Interviewer: How does an antibody grip a surface where arginines and aspartates sit beside hydrophobic side chains? That is the problem on the putative septation protein SpoVG from Oscillospiraceae.

The target: MEITDIKVKPLQGYPRLKAIVSITLDDQLIINDIRLIETGNKTVIDFPKDTFARIHNKESFVPVPELRKTLEATAVRAYQESIGGQKNV

The starting Fv, with each chain numbered sequentially: VH: EVQLVESGGGLVKPGGSLRLSCAASGFTFSDYAMSWVRQTPEKRLEWVATISRGGDETYFPDSVQGRFTISRDNAKNSLYLQMNSLRAEDTAVYYCARADPGGWLGGINSWGQGTTVTVSS VL: DIVMTQTPLSLSVTPGQPASISCKSSQSVETSSGISLLNWYLQKPGQSPQLLIYLADDRISGVPDRFSGSGSGTDFTLKISRVEAEDVGVYYCLQSHQFPLTFGGGTKVEIK

Predicted starting complex, target first:
């Protein structure tokens, strides 16, 4: 399973909520509205929940640990690139 | 600046109907889920309805399910709440509310000024 | 339904003194990512509520740094390090972890 695209919308006004992210897997599945959140000394992704999951306190998306780490690393890199047009002063 | 302006509140008898409107400006309306939240005379806040950014999903607590309908018109930057079969316990100030960034259905990051609905014999 | 319990119901504070407000949920409001879906709002007299703290501890830009949120899972605290006159009003917590979305009962803060 490969990450074949990632789109990042950086946010302002929320110091720890950095961006909204969309991830495409194998050019076949798009997961929209992922939150990129800085917590403590690391940055995590938080997946959206459908209505059933919200009612029953379940998760709609459960990546295995290795995939979660890959998704988070890729999202962090894409976020840095999306804001990384910064200039040194 | 985000602005949410509610209208359509008033006095109505039990069993009656009322339609609330919310005019949104200062943000891309179609990027956000929207909610209605009410504040009772006792100052309790109660979530009333949420609609997805595309308008294709709607959610309600049991207290209003089947009586209230939420809708939106993204071309007009407008949110609506149709309230039918009104009861005395529906008396409240009704707030239009913007949900979290990114189309998330939970949370509330902006509130309107509110419109008052009074259900009384 | 997740029940949100706020204490105290009211708080009378001398200006410049600290204040602390508790919000407890009947179930965890923490996602598998370790993020607590708990917000804090202030409703000043005659105004609508306004967001102060997002996701338990993320103070919204423009909110004074005397406000801080803490806690996780089921137990949350909002602290005001030095209460000022402009801080009076009713504070509410909201969980957005599951439907129905539920608020705490509110804590009225006033200056004596």
């Amino acid at each position: 399973m490969e990450i074949t695209d990632i789109k990042v919308k950086p946010l302002q006004g929320y110091p720890r909520l950095k961006a909204i992210v969309s991830i495409t897997l194998d050019d076949q599945l798009i997961i929209n509205d992922i939150r990129l959140i800085e917590t403590g000394n690391k940055t995590v992704i938080d997946f959206p929940k459908d209505t059933f999951a919200r009612i029953h306190n379940k998760e709609s998306f459960v990546p295995v640990p290795e995939l979660r780490k890959t998704l988070e690393a890729t999202a962090v890199r894409a976020y840095q690139e999306s804001i990384g047009g910064q200039k040194n002063v | 600046e985000v602005q949410l302006v509610e209208s359509g509140g008033g006095l109505v008898k039990p069993g009656g109907s009322l339609r609330l409107s919310c005019a949104a400006s200062g943000f891309t309306f179609s990027d956000y889920a929207m909610s209605w939240v009410r504040q009772t005379p006792e100052k309790r806040l109660e979530w009333v309805a949420t609609i997805s950014r595309g308008g294709d999903e709607t959610y309600f607590p049991d207290s209003v399910q089947g009586r209230f309908t939420i809708s939106r018109d993204n071309a007009k930057n407008s949110l609506y709440l149709q309230m039918n079969s009104l009861r005395a316990e529906d008396t409240a100030v009704y707030y239009c509310a913007r949900a979290d960034p990114g189309g998330w259905l939970g949370g509330i990051n902006s509130w309107g000024q509110g419109t008052t609905v009074t259900v009384s014999s | 339904d997740i029940v949100m319990t706020q204490t105290p119901l009211s708080l009378s504070v001398t200006p410049g003194q600290p204040a602390s407000i508790s919000c407890k949920s009947s179930q965890s409001v923490e996602t598998s990512s370790g993020i607590s879906l708990l917000n804090w709002y202030l409703q000043k007299p005659g105004q609508s509520p306004q967001l102060l703290i997002y996701l338990a501890d993320d103070r919204i830009s423009g909110v004074p740094d005397r406000f801080s949120g803490s806690g996780s899972g089921t137990d949350f605290t909002l602290k005001i390090s030095r209460v000022e006159a402009e801080d009076v009003g009713v504070y509410y917590c909201l969980q957005s972890h599951q439907f129905p979305l539920t608020f705490g009962g509110g804590t009225k803060v006033e200056i004596k």

Designer: It has to balance charge against packing. All structures and outcomes here are computed, so each verdict reflects a prediction, with no assay behind it. Each candidate is compared with the parent, the best design so far.

Interviewer: Take light S33L. The serine in CDR-L1 hydrogen-bonds to target D46, R68 and the I45 backbone.

Designer: Predicted affinity is about the same. Leucine gives up those bonds and packs against D46, so they seem dispensable here.

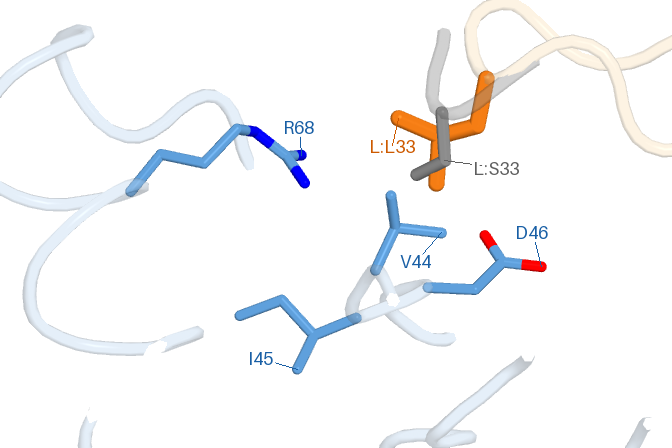
Light S33L near target I45, D46 and R68, with the old side chain gray, the new one orange and the target blue. The close-ups each come from a single predicted structure, whose polar contacts are dashed; the text follows the consensus of the predictions, so the two can differ.

Interviewer: And heavy P101F? This CDR-H3 proline rests against target L11, Y14 and L17.

Designer: The modelled interaction gets weaker, and no reliable pose emerges. Phenylalanine may be too large, or the loop may need proline's rigidity.

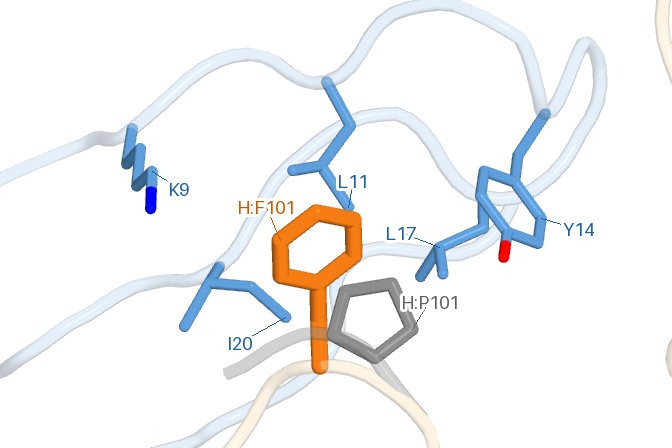
Heavy P101F near target L11, Y14 and L17.

Interviewer: What about heavy T58K and D100E with light I60L? The threonine has no lasting contact, the aspartate pairs with target R35, and the isoleucine meets target Y14.

Designer: Predicted affinity hardly moves. Glutamate keeps the salt bridge, leucine keeps the packing and lysine finds no partner, so the chemistry is largely preserved.

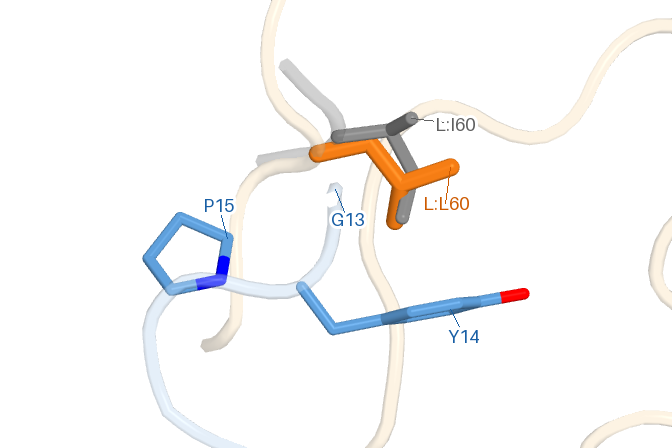
Light I60L beside target Y14.

Interviewer: Suppose heavy T58K comes with light H97D, whose histidine packs against and hydrogen-bonds to target N57.

Designer: It is about as likely to bind, by the model. Aspartate pairs with target K49 instead, apparently an even trade.

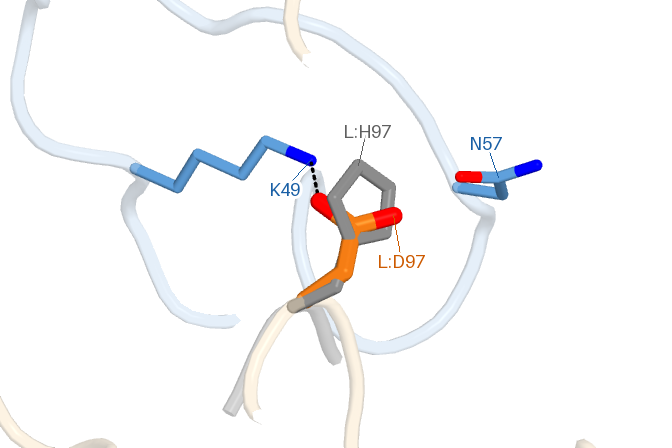
Light H97D with target K49 and N57.

Interviewer: Now heavy W104I with light S33L. The tryptophan lies against target R35, D46, F47 and P48 and bonds to the D33 backbone.

Designer: The modelled interaction holds steady. Isoleucine only grazes target R54, and heavy D100 loses its salt bridge. New backbone bonds from heavy P101 and L105 to target R35 may compensate.

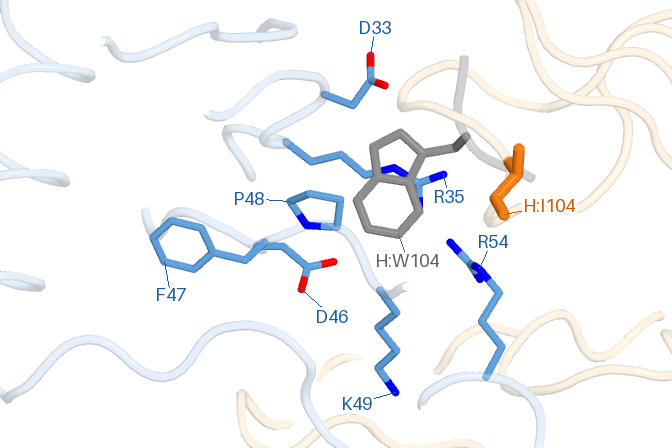
Heavy W104I among target R35, D46, F47 and R54.

Interviewer: Heavy L105N with light S61L? The leucine brushes target R54, and the serine packs and hydrogen-bonds at target G13.

Designer: There is little change in predicted affinity. Asparagine's backbone bonds to R54, while light L61 keeps the backbone bond to G13 but loses the side-chain one. The parent stays.

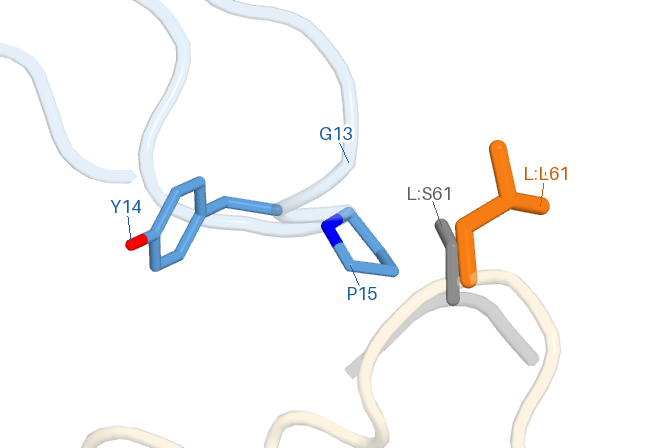
Light S61L beside target G13.

Interviewer: Consider heavy W104D with light D58F and F99Y. The light aspartate bonds to the backbone of target R16 and L17, and the phenylalanine lies against target R54.

Designer: This candidate is less likely to bind, by the model, and its pose is uncertain. Losing the aspartate's bonds or placing an acid near target D46 could hurt, but the substitutions can't be separated.

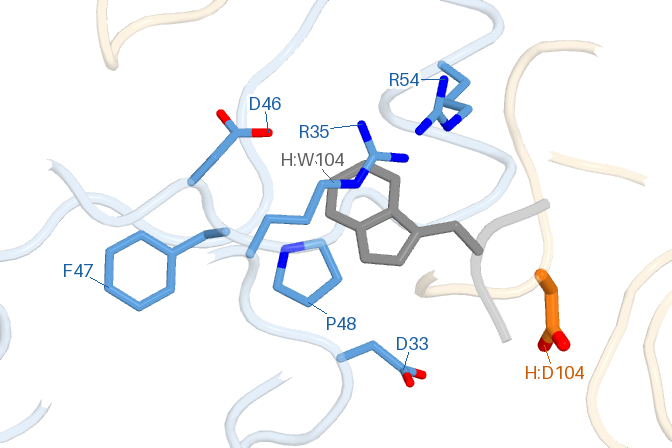
Heavy W104D near target D33, R35 and D46.

Interviewer: How about heavy Y59I and L105D? The CDR-H2 tyrosine packs against and bonds to target T51, and the leucine brushes target R54.

Designer: The modelled interaction gets stronger, and this becomes the parent. Isoleucine packs against target I55. Aspartate contacts R54 and forms a salt bridge with target R35, which heavy D100 gives up. Either the hydrophobic match or the relocated charge could be responsible.

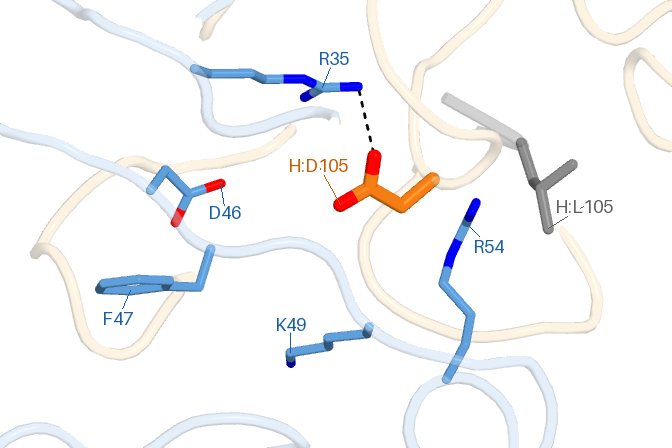
Heavy L105D near target R35 and R54, with the old binder laid onto the new pose.

Interviewer: Try heavy G106N with light D58R and S96D. The glycine skims target R54, the aspartate holds target P15 and R16, and the serine's backbone bonds to R54.

Designer: Predicted affinity is far lower, with no trustworthy pose. An arginine facing R16 might be repelled, though the other substitutions could also disturb their loops.

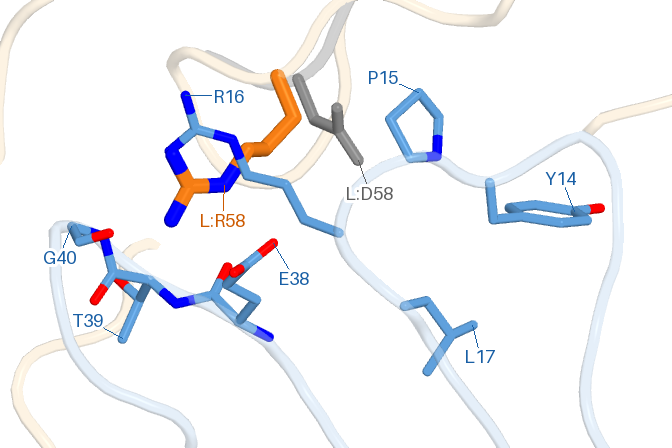
Light D58R near target P15, R16 and L17, with the variant laid onto the parent's pose.

Interviewer: What does light L37E do? That CDR-L1 leucine scarcely reaches target R35.

Designer: It makes the design far more likely to bind, by the model, and is carried forward. Glutamate forms salt bridges with both target R35 and R54. Engaging both arginines apparently outweighs having the target's acidic D46 close by.

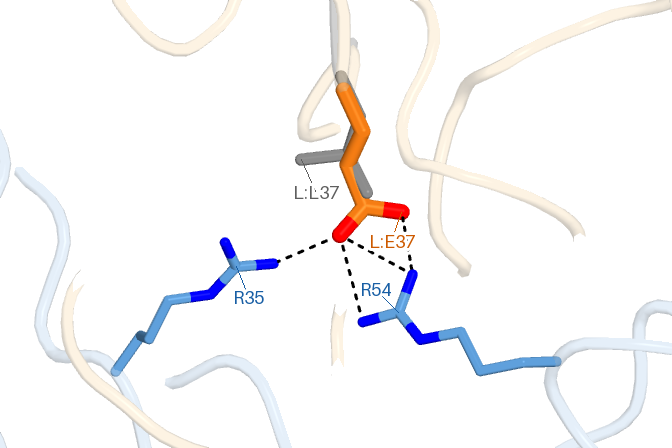
Light L37E with target R35 and R54.

Interviewer: And light D58E? The CDR-L2 aspartate packs against target P15 and R16 and bonds to the R16 and L17 backbone.

Designer: The modelled interaction gets much weaker. Glutamate keeps the packing and the L17 bond but loses the R16 bond, and heavy P101 loses touch with target I20. The charge is unchanged, so side-chain length probably matters.

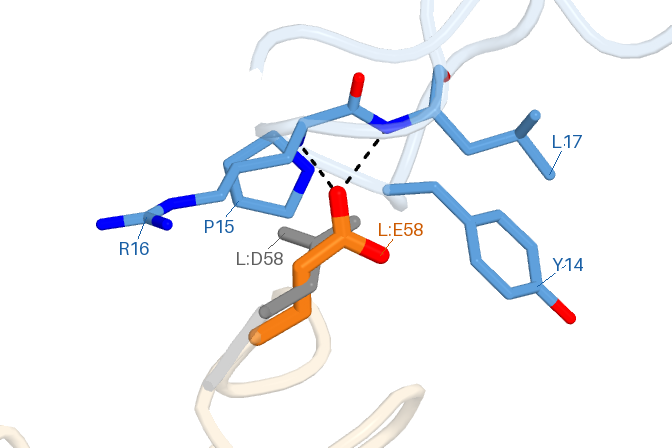
Light D58E beside target P15, R16 and L17.

Interviewer: Take heavy R53Y and P101L with light S33F. The arginine pairs with target D33, the proline sits among target L11, Y14, L17 and I20, and the serine bonds to target I45 and D46.

Designer: It is much less likely to bind, by the model, and no dependable pose is found. The lost charge pair or the added bulk could be at fault. Replacing this proline also accompanied a decline earlier.

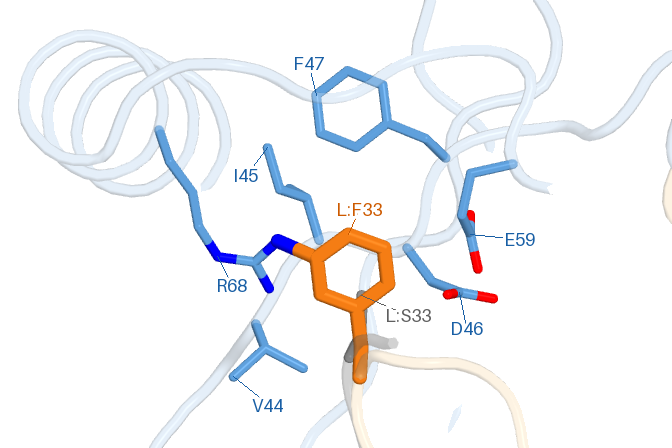
Light S33F near target I45, D46 and R68.

Interviewer: What about light E37W and Y54F? The glutamate bridges target R35 and R54, while the framework tyrosine bonds to R35 and packs against target Y14 and L17.

Designer: Predicted affinity is lower. Tryptophan merely leans on R35, and phenylalanine keeps the packing without the bond. Removing the arginines' polar partners is the likely cost, though each substitution's share is unknown.

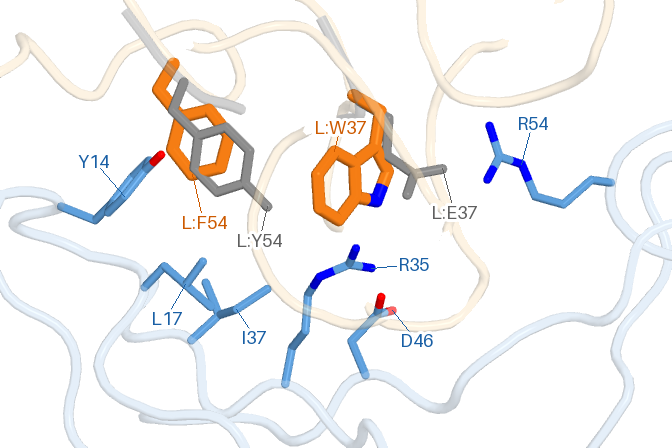
Light Y54F and E37W near target Y14, R35 and R54.

Interviewer: Now heavy N109D with light S61T and L101T. The asparagine bonds to target Y14, the serine meets target G13, and the leucine has no consistent contact.

Designer: The modelled interaction gets stronger, giving a new parent. Aspartate keeps the Y14 bond, light T61 adds a bond to the G13 backbone, and light T101 stays clear of the target. Heavy D105 also gains a salt bridge with target R54. The benefit may be partly indirect, and no single substitution can claim it.

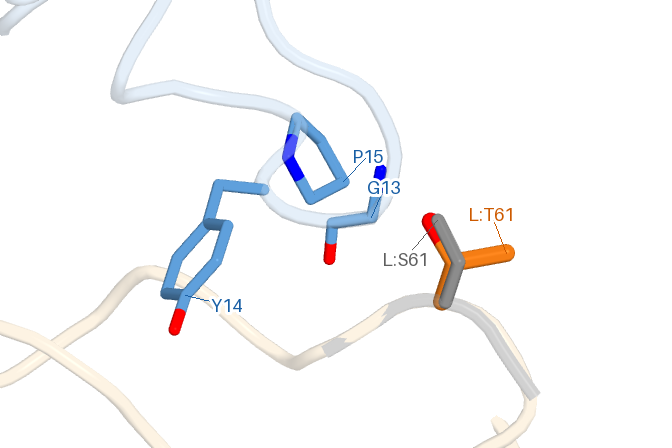
Light S61T beside target G13.

Interviewer: Heavy G102D with light F99S? The glycine grazes target I20. The phenylalanine packs against target R54 and I55, with a backbone bond to R54.

Designer: Predicted affinity is much lower. Aspartate does pair with target R35, and serine keeps the same partners, but heavy W104 and light H97 lose backbone bonds to R54. Perhaps the loop needs glycine's flexibility, or serine covers too little surface.

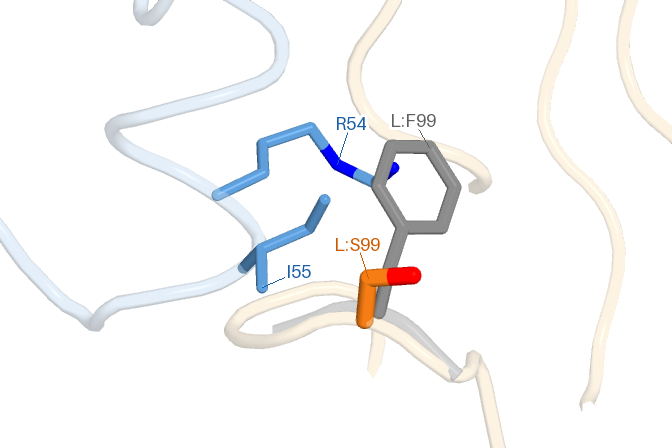
Light F99S with target R54 and I55.

Interviewer: And heavy D109P with light I35Y? The aspartate bonds to target Y14, and the isoleucine packs against target I37, V44 and D46.

Designer: By the model, this is far less likely to bind. Proline loses the Y14 bond. Tyrosine bonds to target R35 and D46 but leaves V44, and light T31 loses its D46 bond. A distorted loop or a crowded patch could explain it.

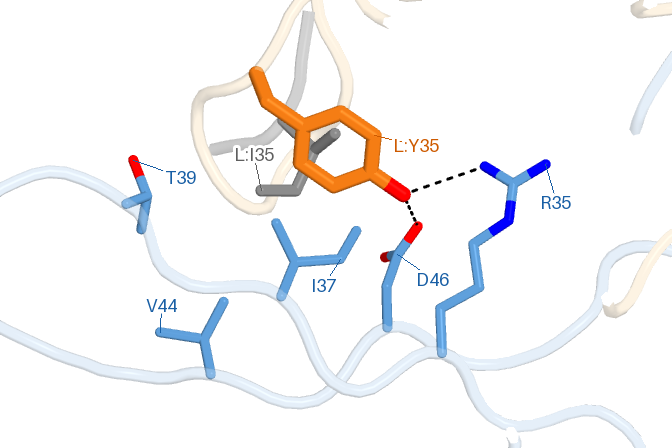
Light I35Y near target R35, I37, V44 and D46.

Interviewer: Which design comes out best overall?

Designer: The one carrying heavy Y59I, L105D and N109D with light L37E, S61T and L101T. Its predicted affinity is far higher than the starting design's, and its interface is confidently modelled.

Its sequence: VH: EVQLVESGGGLVKPGGSLRLSCAASGFTFSDYAMSWVRQTPEKRLEWVATISRGGDETIFPDSVQGRFTISRDNAKNSLYLQMNSLRAEDTAVYYCARADPGGWDGGIDSWGQGTTVTVSS VL: DIVMTQTPLSLSVTPGQPASISCKSSQSVETSSGISELNWYLQKPGQSPQLLIYLADDRITGVPDRFSGSGSGTDFTLKISRVEAEDVGVYYCLQSHQFPTTFGGGTKVEIK

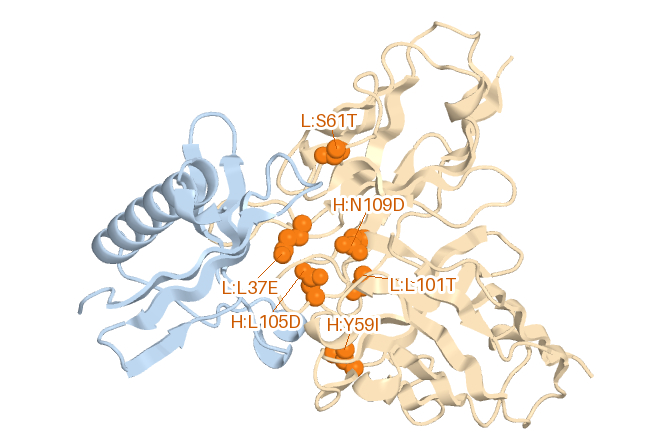
The whole final complex, with the target pale blue, the binder pale orange and side chains that differ from the start as orange spheres.

Interviewer: So what does this target want from a binder?

Designer: The predictions favor well-placed acids facing target R35 and R54, most clearly glutamate at light 37, supported by aspartate at heavy 105. The target loop from G13 to L17 suits a short aspartate at light 58 and proline at heavy 101, with hydrogen-bonding partners at heavy 109 and light 61.

With less certainty, they favor isoleucine at heavy 59 and light 35 against the target's hydrophobic patches, and keeping heavy R53 and G102 and light Y54 and F99. Light 33 and heavy 104 tolerate the aliphatic replacements tried. The predictions argue against lengthening light 58, enlarging heavy 101, or assuming that every extra salt bridge helps.